# Side-chain swaps in a minibinder for Peptidase S51

The target is Peptidase S51 from Actinomycetes.

Target sequence: MTTRRMLLVSLGLGRVPEFVSGEIKGKVLAFVPTAATPYEDRSFVERDRIALAGMGFDVRDVPLEGKNVETLRDELAEVEVLFVAGGNSFYLLQEVKSSGFDVVLEELLDRGVPYIGASAGAILVGPDLRPVTTLDDPGAASALNDMTGLGLVNFVTLPHYGVENYLPEYHSIIKRYQDELDLIPLRNDQAVDVTGSEHAVVDSAE

Starting binder: MTKKEQVLELTPEELKEYGEYVKKFLRLFQPYEAPEGVDVDNFTEEDFLKFPDDFQEELANYAYYDEQ

A model of the two together, with the target as the first chain:
Amino acid sequence: MTTRRMLLVSLGLGRVPEFVSGEIKGKVLAFVPTAATPYEDRSFVERDRIALAGMGFDVRDVPLEGKNVETLRDELAEVEVLFVAGGNSFYLLQEVKSSGFDVVLEELLDRGVPYIGASAGAILVGPDLRPVTTLDDPGAASALNDMTGLGLVNFVTLPHYGVENYLPEYHSIIKRYQDELDLIPLRNDQAVDVTGSEHAVVDSAE
Amino acid sequence: MTKKEQVLELTPEELKEYGEYVKKFLRLFQPYEAPEGVDVDNFTEEDFLKFPDDFQEELANYAYYDEQ
Repeated sequence: MTTRRMLLVSLGLGRVPEFVSGEIKGKVLAFVPTAATPYEDRSFVERDRIALAGMGFDVRDVPLEGKNVETLRDELAEVEVLFVAGGNSFYLLQEVKSSGFDVVLEELLDRGVPYIGASAGAILVGPDLRPVTTLDDPGAASALNDMTGLGLVNFVTLPHYGVENYLPEYHSIIKRYQDELDLIPLRNDQAVDVTGSEHAVVDSAE
Repeated sequence: MTKKEQVLELTPEELKEYGEYVKKFLRLFQPYEAPEGVDVDNFTEEDFLKFPDDFQEELANYAYYDEQ
């Protein structure tokens, strides 16, 4: 039985080389940019793509829109690392479910392909997206009727924690949900390293 | 007055109850750990000051907004 590996990143990708381990140069990394589709300014996604290429990955974009399980299995057949970029968490969840990427993702994890999720990609794999309704616009996902996450971990990451202007809103979320859900607020230089059923908060430098 | 400075204005009695915020905070905001000698069940100003400055600020924010 293969132990699932996930790195759930707020912003900084500095942990990625240690997390992937072994020789990076030439590893096929599938880069899922879908969360960013609703935004006009996608420079944050491009920064992540450039950083991953700079580490030596063979970065291949795999947008989810309009795809299905059969297409995704074919496109991801040779993937060695999976990266799901940030953006709108609700739009990402909608496209994940409509494409069947959730099915293919679990197949990849069980095959030993590590998952890296940044921001929206970290929230995706948790049990519940309700905590971030005041941070991301649910209106970007007009067909989404259920805010249940993929449930691959039993905690909810709250990325980008610690910015002064947003402290009241983040702490309102924490107060609202801390007795119902296991929350893990993450500063931009933190990530959660997941191995099977175990996890730990680690540094992931910007 | 900063939220951290407001903690230093608490009475000894108020600080004893502050330990419940410390417990919840340490569970949420890993990998923070209590320094050696801190007694969260009988929390004092000296205990608060043993934590790093960034912990003191984040804990004070947590407690402040929980009281709102």

All structures and binding effects here are computed predictions, not measurements.

1. Problem: Binder Phe29, in a loop, rests against target Tyr161 and Pro185. Is the swap Phe29→Met affinity-enhancing, affinity-reducing or affinity-neutral? Solution: Strongly affinity-reducing, by prediction. The mutant has no reliable bound position, suggesting that a flexible chain cannot replace the flat ring. The starting binder remains the parent sequence, the best design so far.

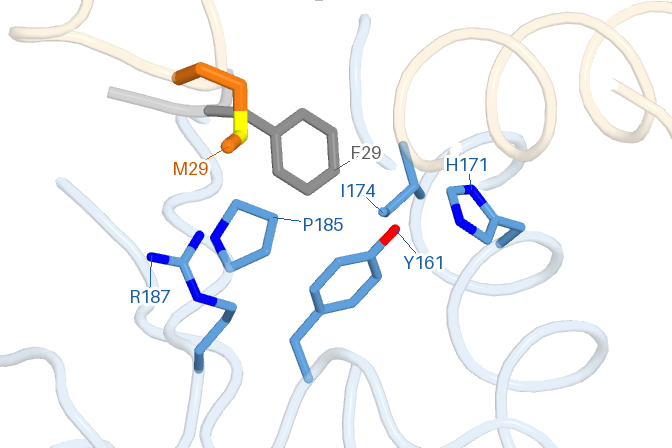
Phe29→Met overlaid near target Tyr161 and Pro185, with the old side chain gray, the new one orange and target residues blue. Only one of the repeated predictions is pictured each time, with dashes for its possible hydrogen bonds; some don't hold up in repeat predictions, and the text doesn't count them.

2. Problem: Binder Tyr65, in helix 4, touches target Leu167, Pro168 and His171. Is Tyr65→Ser an improvement over the parent sequence? Solution: No, it is a large predicted step backward and is dropped. No convincing complex emerges, probably because serine is too small to cover this patch.

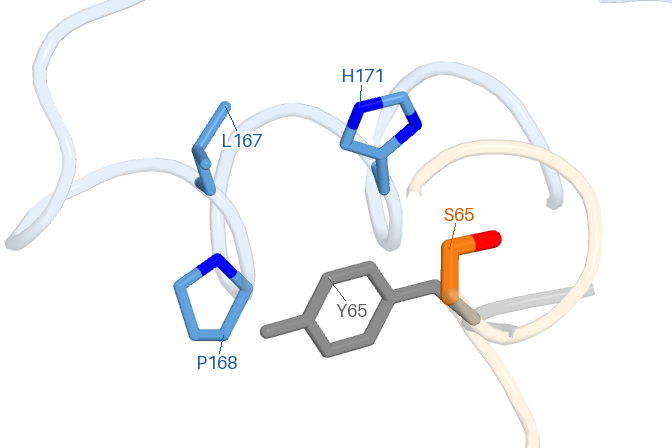
Tyr65→Ser overlaid near target Leu167, Pro168 and His171.

3. Problem: Binder Leu28, in helix 2, contacts target Leu183, and binder loop residue Pro31 contacts target Val201. What do Leu28→Ile and Pro31→Asn do to the interaction? Solution: They greatly tighten the modelled interaction, and both are kept. Ile28 meets target Pro185, while Asn31 retains proline's partner. Binder Phe29 gains target Ile174, and binder Gln30 now touches target Ile184 and hydrogen-bonds to target His199. The loop may settle better, though neither swap alone can take the credit.

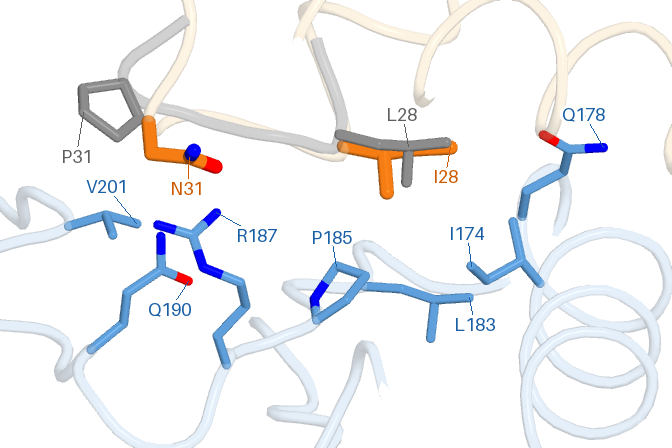
Leu28→Ile and Pro31→Asn with target Leu183, Pro185 and Val201.

4. Problem: Binder Ile28 lies against target Pro185, and binder Gln30 engages target Ile184 and His199. Are Ile28→Tyr and Gln30→Val a help, a hindrance or neither? Solution: A major hindrance to predicted binding, so the parent sequence stands. The mutant's placement is uncertain. Tyrosine may crowd the site, and valine cannot supply glutamine's side-chain hydrogen bond.

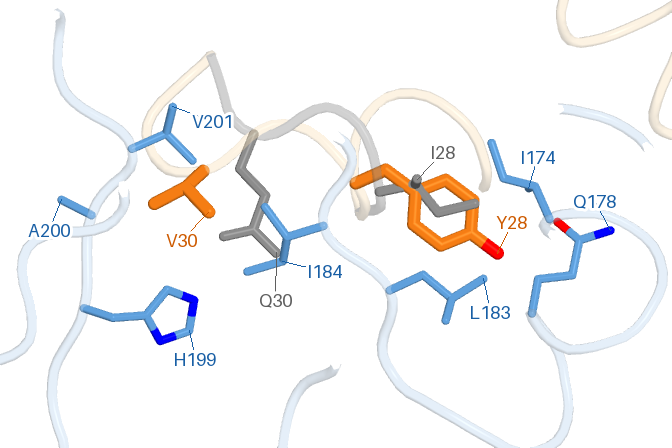
Ile28→Tyr and Gln30→Val overlaid near target Leu183, Ile184 and His199.

5. Problem: Binder Asp66, in helix 4, makes a backbone hydrogen bond with target Lys175 and also hydrogen-bonds to target Gln178. How does Asp66→Gln change binding? Solution: It boosts predicted binding and is carried forward. Gln66 keeps both bonds and also nestles against target Lys175, plausibly thanks to its extra length. Binder Lys24 gains a salt bridge to target Asp179, although binder Gln68 loses its backbone bond with target Lys175.

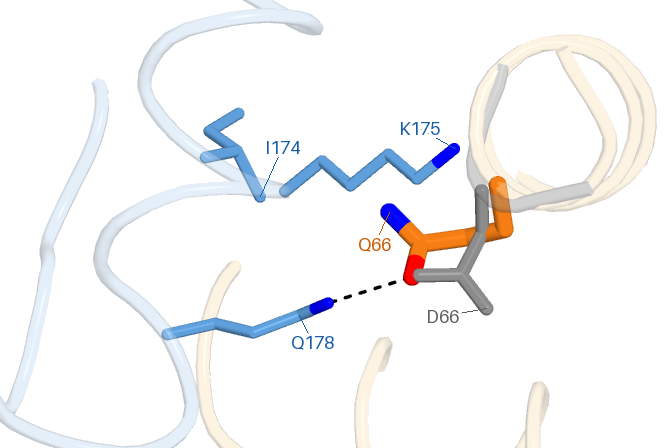
Asp66→Gln with target Ile174, Lys175 and Gln178.

6. Problem: Binder Arg27, in helix 2, forms a salt bridge with target Asp182, while binder Gln66 engages target Lys175 and Gln178. Does the mutant with Arg27→Glu and Gln66→Ile lose or gain affinity? Solution: It loses much predicted affinity and is set aside. The salt bridge and position 66's bond to target Gln178 vanish, although binder Lys24 now reaches that glutamine. Either loss could matter, as could repulsion between Glu27 and the target aspartate.

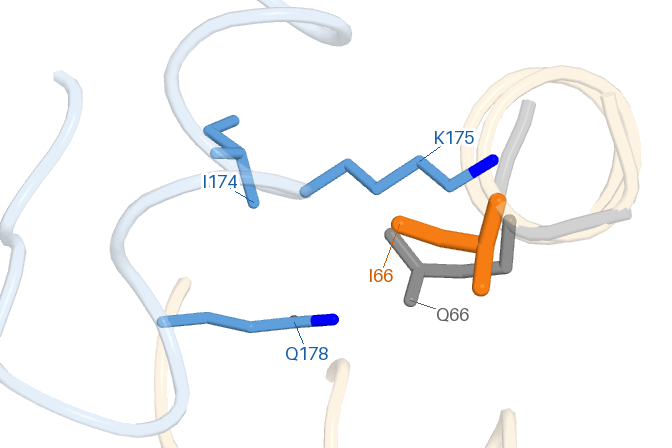
Gln66→Ile with target Ile174, Lys175 and Gln178.

7. Problem: Binder Gln66 touches target Lys175 and Gln178, whereas binder Glu67 has no stable partner. How would you categorise Gln66→Asp with Glu67→Ser? Solution: Roughly affinity-neutral in the prediction, leaving the parent sequence unchanged. Asp66 keeps the hydrogen bonds, but packing against target Lys175 and binder Lys24's salt bridge disappear. Ser67 grazes target Lys175, and binder Gln68 regains its bond there. Since aspartate alone fares worse than glutamine, serine may be compensating.

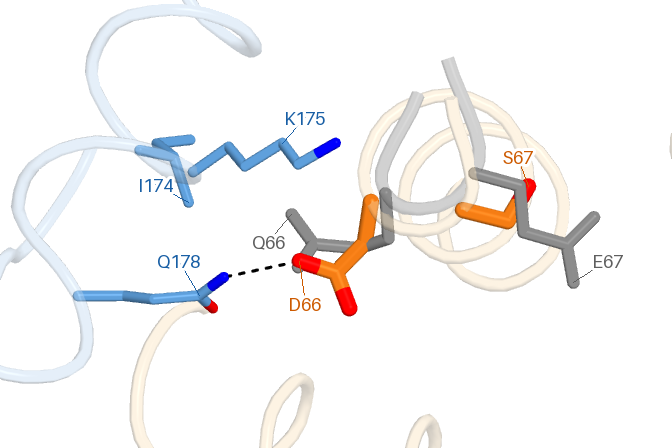
Gln66→Asp and Glu67→Ser with target Lys175 and Gln178.

8. Problem: Binder Gln30 contacts target Ile184 and His199, and binder Tyr65 covers target Pro168 and His171. Do Gln30→Lys and Tyr65→Ser improve on the parent sequence? Solution: No, predicted binding falls sharply, and neither is kept. The mutant cannot be placed with confidence. Ser65 is damaging alone and may explain this, leaving lysine's effect unknown.

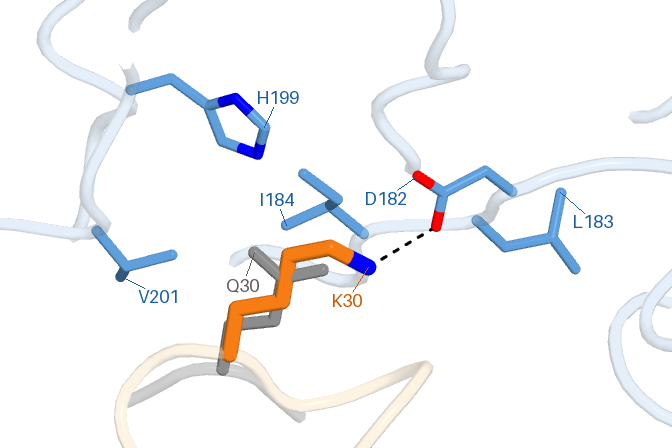
Gln30→Lys with target Ile184, His199 and Val201.

9. Problem: Binder Lys4, in helix 1, makes no lasting target contact. What does Lys4→Glu do to the interaction? Solution: It loosens the computed interaction, so lysine stays. Glu4 also lacks a target partner. Binder Tyr62 and Gln66 lose some packing, while binder Phe29 gains target His171 and binder Glu58 pairs with target Arg187. These mixed, distant changes do not clearly explain the result.

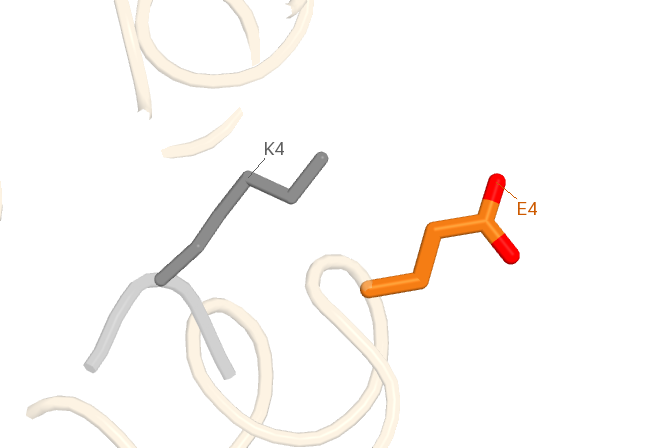
Lys4→Glu in overlay, with no target residue close enough to draw.

10. Problem: Binder Tyr62, in helix 4, lies against target His171 and Ile174 and hydrogen-bonds to target Gln178. Binder Gln66 engages target Lys175 and Gln178. What is your verdict on Tyr62→Gln with Gln66→Asn? Solution: A severe predicted hindrance, and both are discarded. No dependable binding arrangement appears. Removing the ring and shortening its neighbour probably leaves this target helix poorly covered.

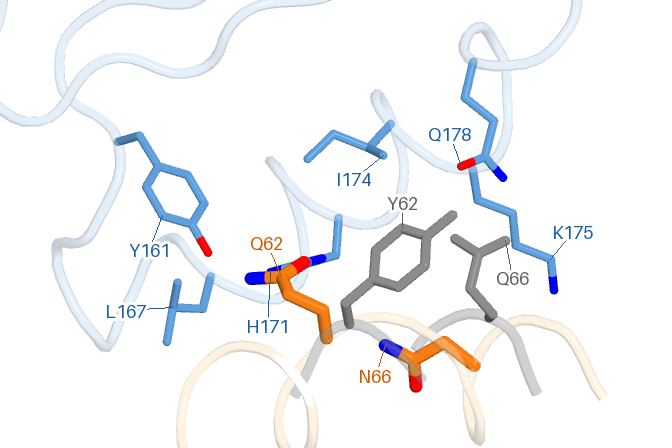
Tyr62→Gln and Gln66→Asn overlaid near target His171, Ile174, Lys175 and Gln178.

11. Problem: Binder Ile28 now touches target Gln178 and Pro185. How does Ile28→Leu change binding? Solution: It erodes predicted binding, so isoleucine remains. Leu28 reaches target Ile174, Leu183 and Pro185, but binder Phe29 and Tyr62 both lose target Ile174. The two side chains are equal in size, so the position of the branch probably matters.

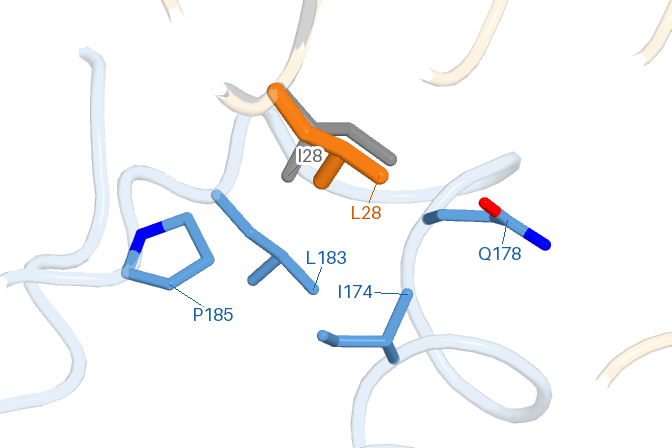
Ile28→Leu with target Ile174, Gln178, Leu183 and Pro185.

12. Problem: Binder Phe55 and Glu67, both in helix 4, lack persistent target contacts. Does the mutant with Phe55→Ala and Glu67→Ser lose or gain affinity? Solution: It gains predicted affinity and becomes the parent sequence. Neither new residue holds the target, and binder Phe29 loses target Ile174. The contacts do not explain the gain, and the swaps' contributions cannot be separated.

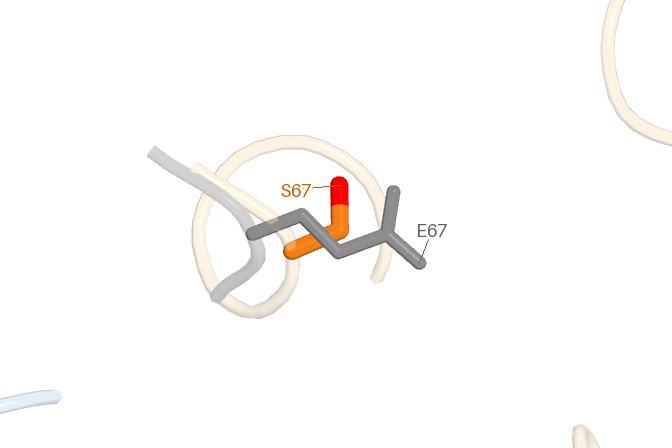
Glu67→Ser, with no target residue close enough to draw.

13. Problem: Binder Asn31 sits against target Val201. Is Asn31→Leu affinity-enhancing, affinity-reducing or affinity-neutral? Solution: Affinity-reducing, as computed, so asparagine stays. Leu31 keeps the same contact, leaving the cause unclear. This loop position may prefer a small polar residue.

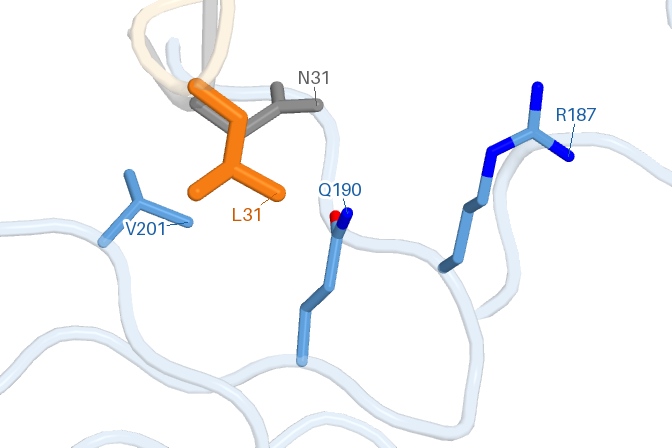
Asn31→Leu with target Arg187, Gln190 and Val201.

14. Problem: Binder Gln30 touches target Ile184 and hydrogen-bonds to target His199. Is Gln30→Tyr an improvement? Solution: No, it is a predicted step backward and is not retained. Tyr30 preserves both contacts and adds target Val201, which binder Asn31 loses. The larger ring may displace its neighbour.

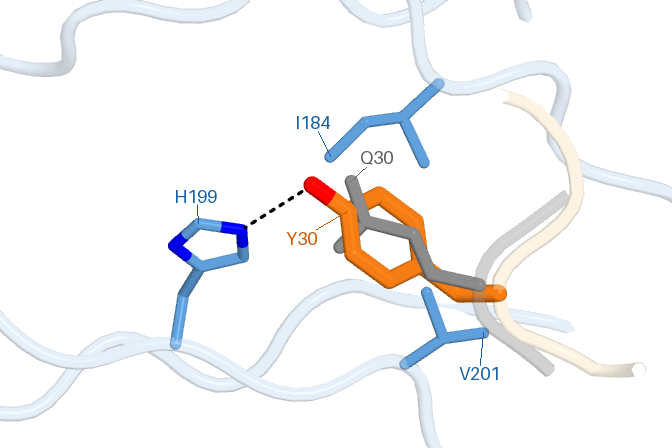
Gln30→Tyr with target Ile184, His199 and Val201.

15. Problem: Binder Glu58, in helix 4, touches and hydrogen-bonds to target Tyr161. Binder Tyr62 engages target His171, Ile174 and Gln178. What do Glu58→Val and Tyr62→Phe do to the interaction? Solution: They greatly loosen the modelled interaction and are dropped. Val58 still touches target Tyr161, while Phe62 keeps only target His171. Both hydrogen bonds disappear, as does binder Lys24's salt bridge, suggesting that one or both polar groups help position the binder.

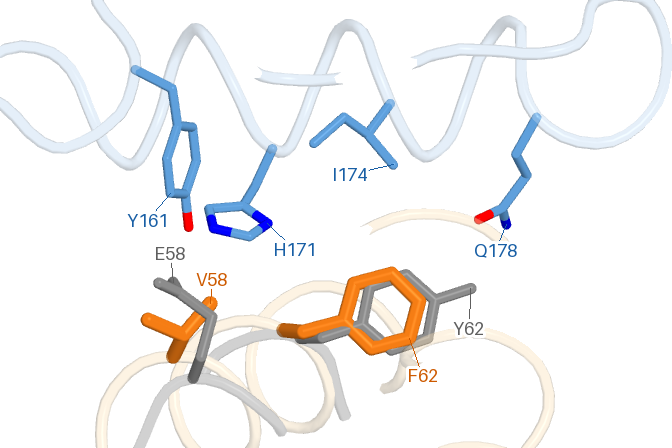
Glu58→Val and Tyr62→Phe with target Tyr161, His171, Ile174 and Gln178.

16. Problem: Binder Gln66 leans on target Lys175 and hydrogen-bonds with it and target Gln178. Is Gln66→Lys a help, a hindrance or neither? Solution: A large hindrance to predicted binding, so glutamine stays. Lys66 touches target Gln178 but loses both bonds. Its positive charge may repel target Lys175.

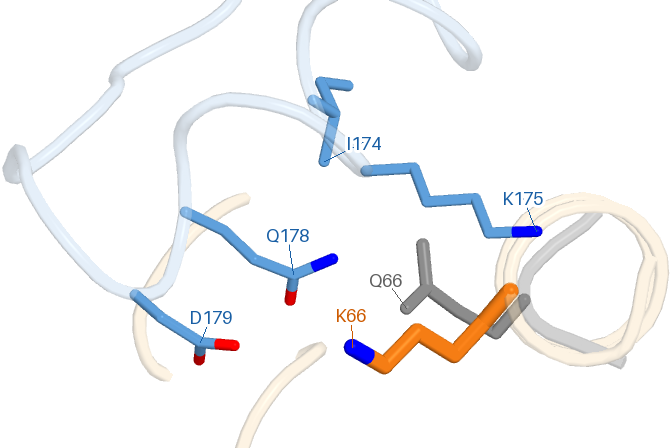
Gln66→Lys with target Lys175, Gln178 and Asp179.

The best design overall carries Leu28→Ile, Pro31→Asn, Phe55→Ala, Asp66→Gln and Glu67→Ser. Its interface is confidently modelled, and its predicted binding is far better than the starting binder's.

Final binder: MTKKEQVLELTPEELKEYGEYVKKFLRIFQNYEAPEGVDVDNFTEEDFLKFPDDAQEELANYAYYQSQ

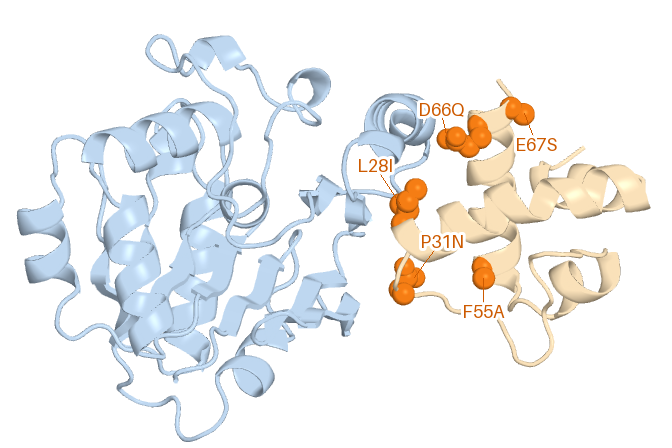
The whole final complex, with the target pale blue, the binder pale orange and side chains that differ from the start as orange spheres.

Against this target, the predictions favor three aromatic binder residues: Phe29 against target Tyr161 and Pro185, Tyr62 against target His171, Ile174 and Gln178, and Tyr65 over target Leu167, Pro168 and His171. Beside target Pro185, binder position 28 does better with isoleucine than leucine.

Around these, they favor polar binder side chains: Gln30 for target His199, Asn31 beside target Val201, Glu58 for target Tyr161, Gln66 for target Lys175 and Gln178, and Lys24 for target Asp179. Support for Glu58 and Tyr62 comes from paired swaps, and for Lys24 from contacts alone. Away from the interface, they prefer binder Lys4 and the Ala55 and Ser67 pair, for unclear reasons.

To preserve predicted binding, avoid removing the binder's rings at 29 and 65, stripping the hydrogen-bonding groups from 58 and 62 together, putting bulkier, more hydrophobic residues at 30 or 31, or placing a positive charge at 66.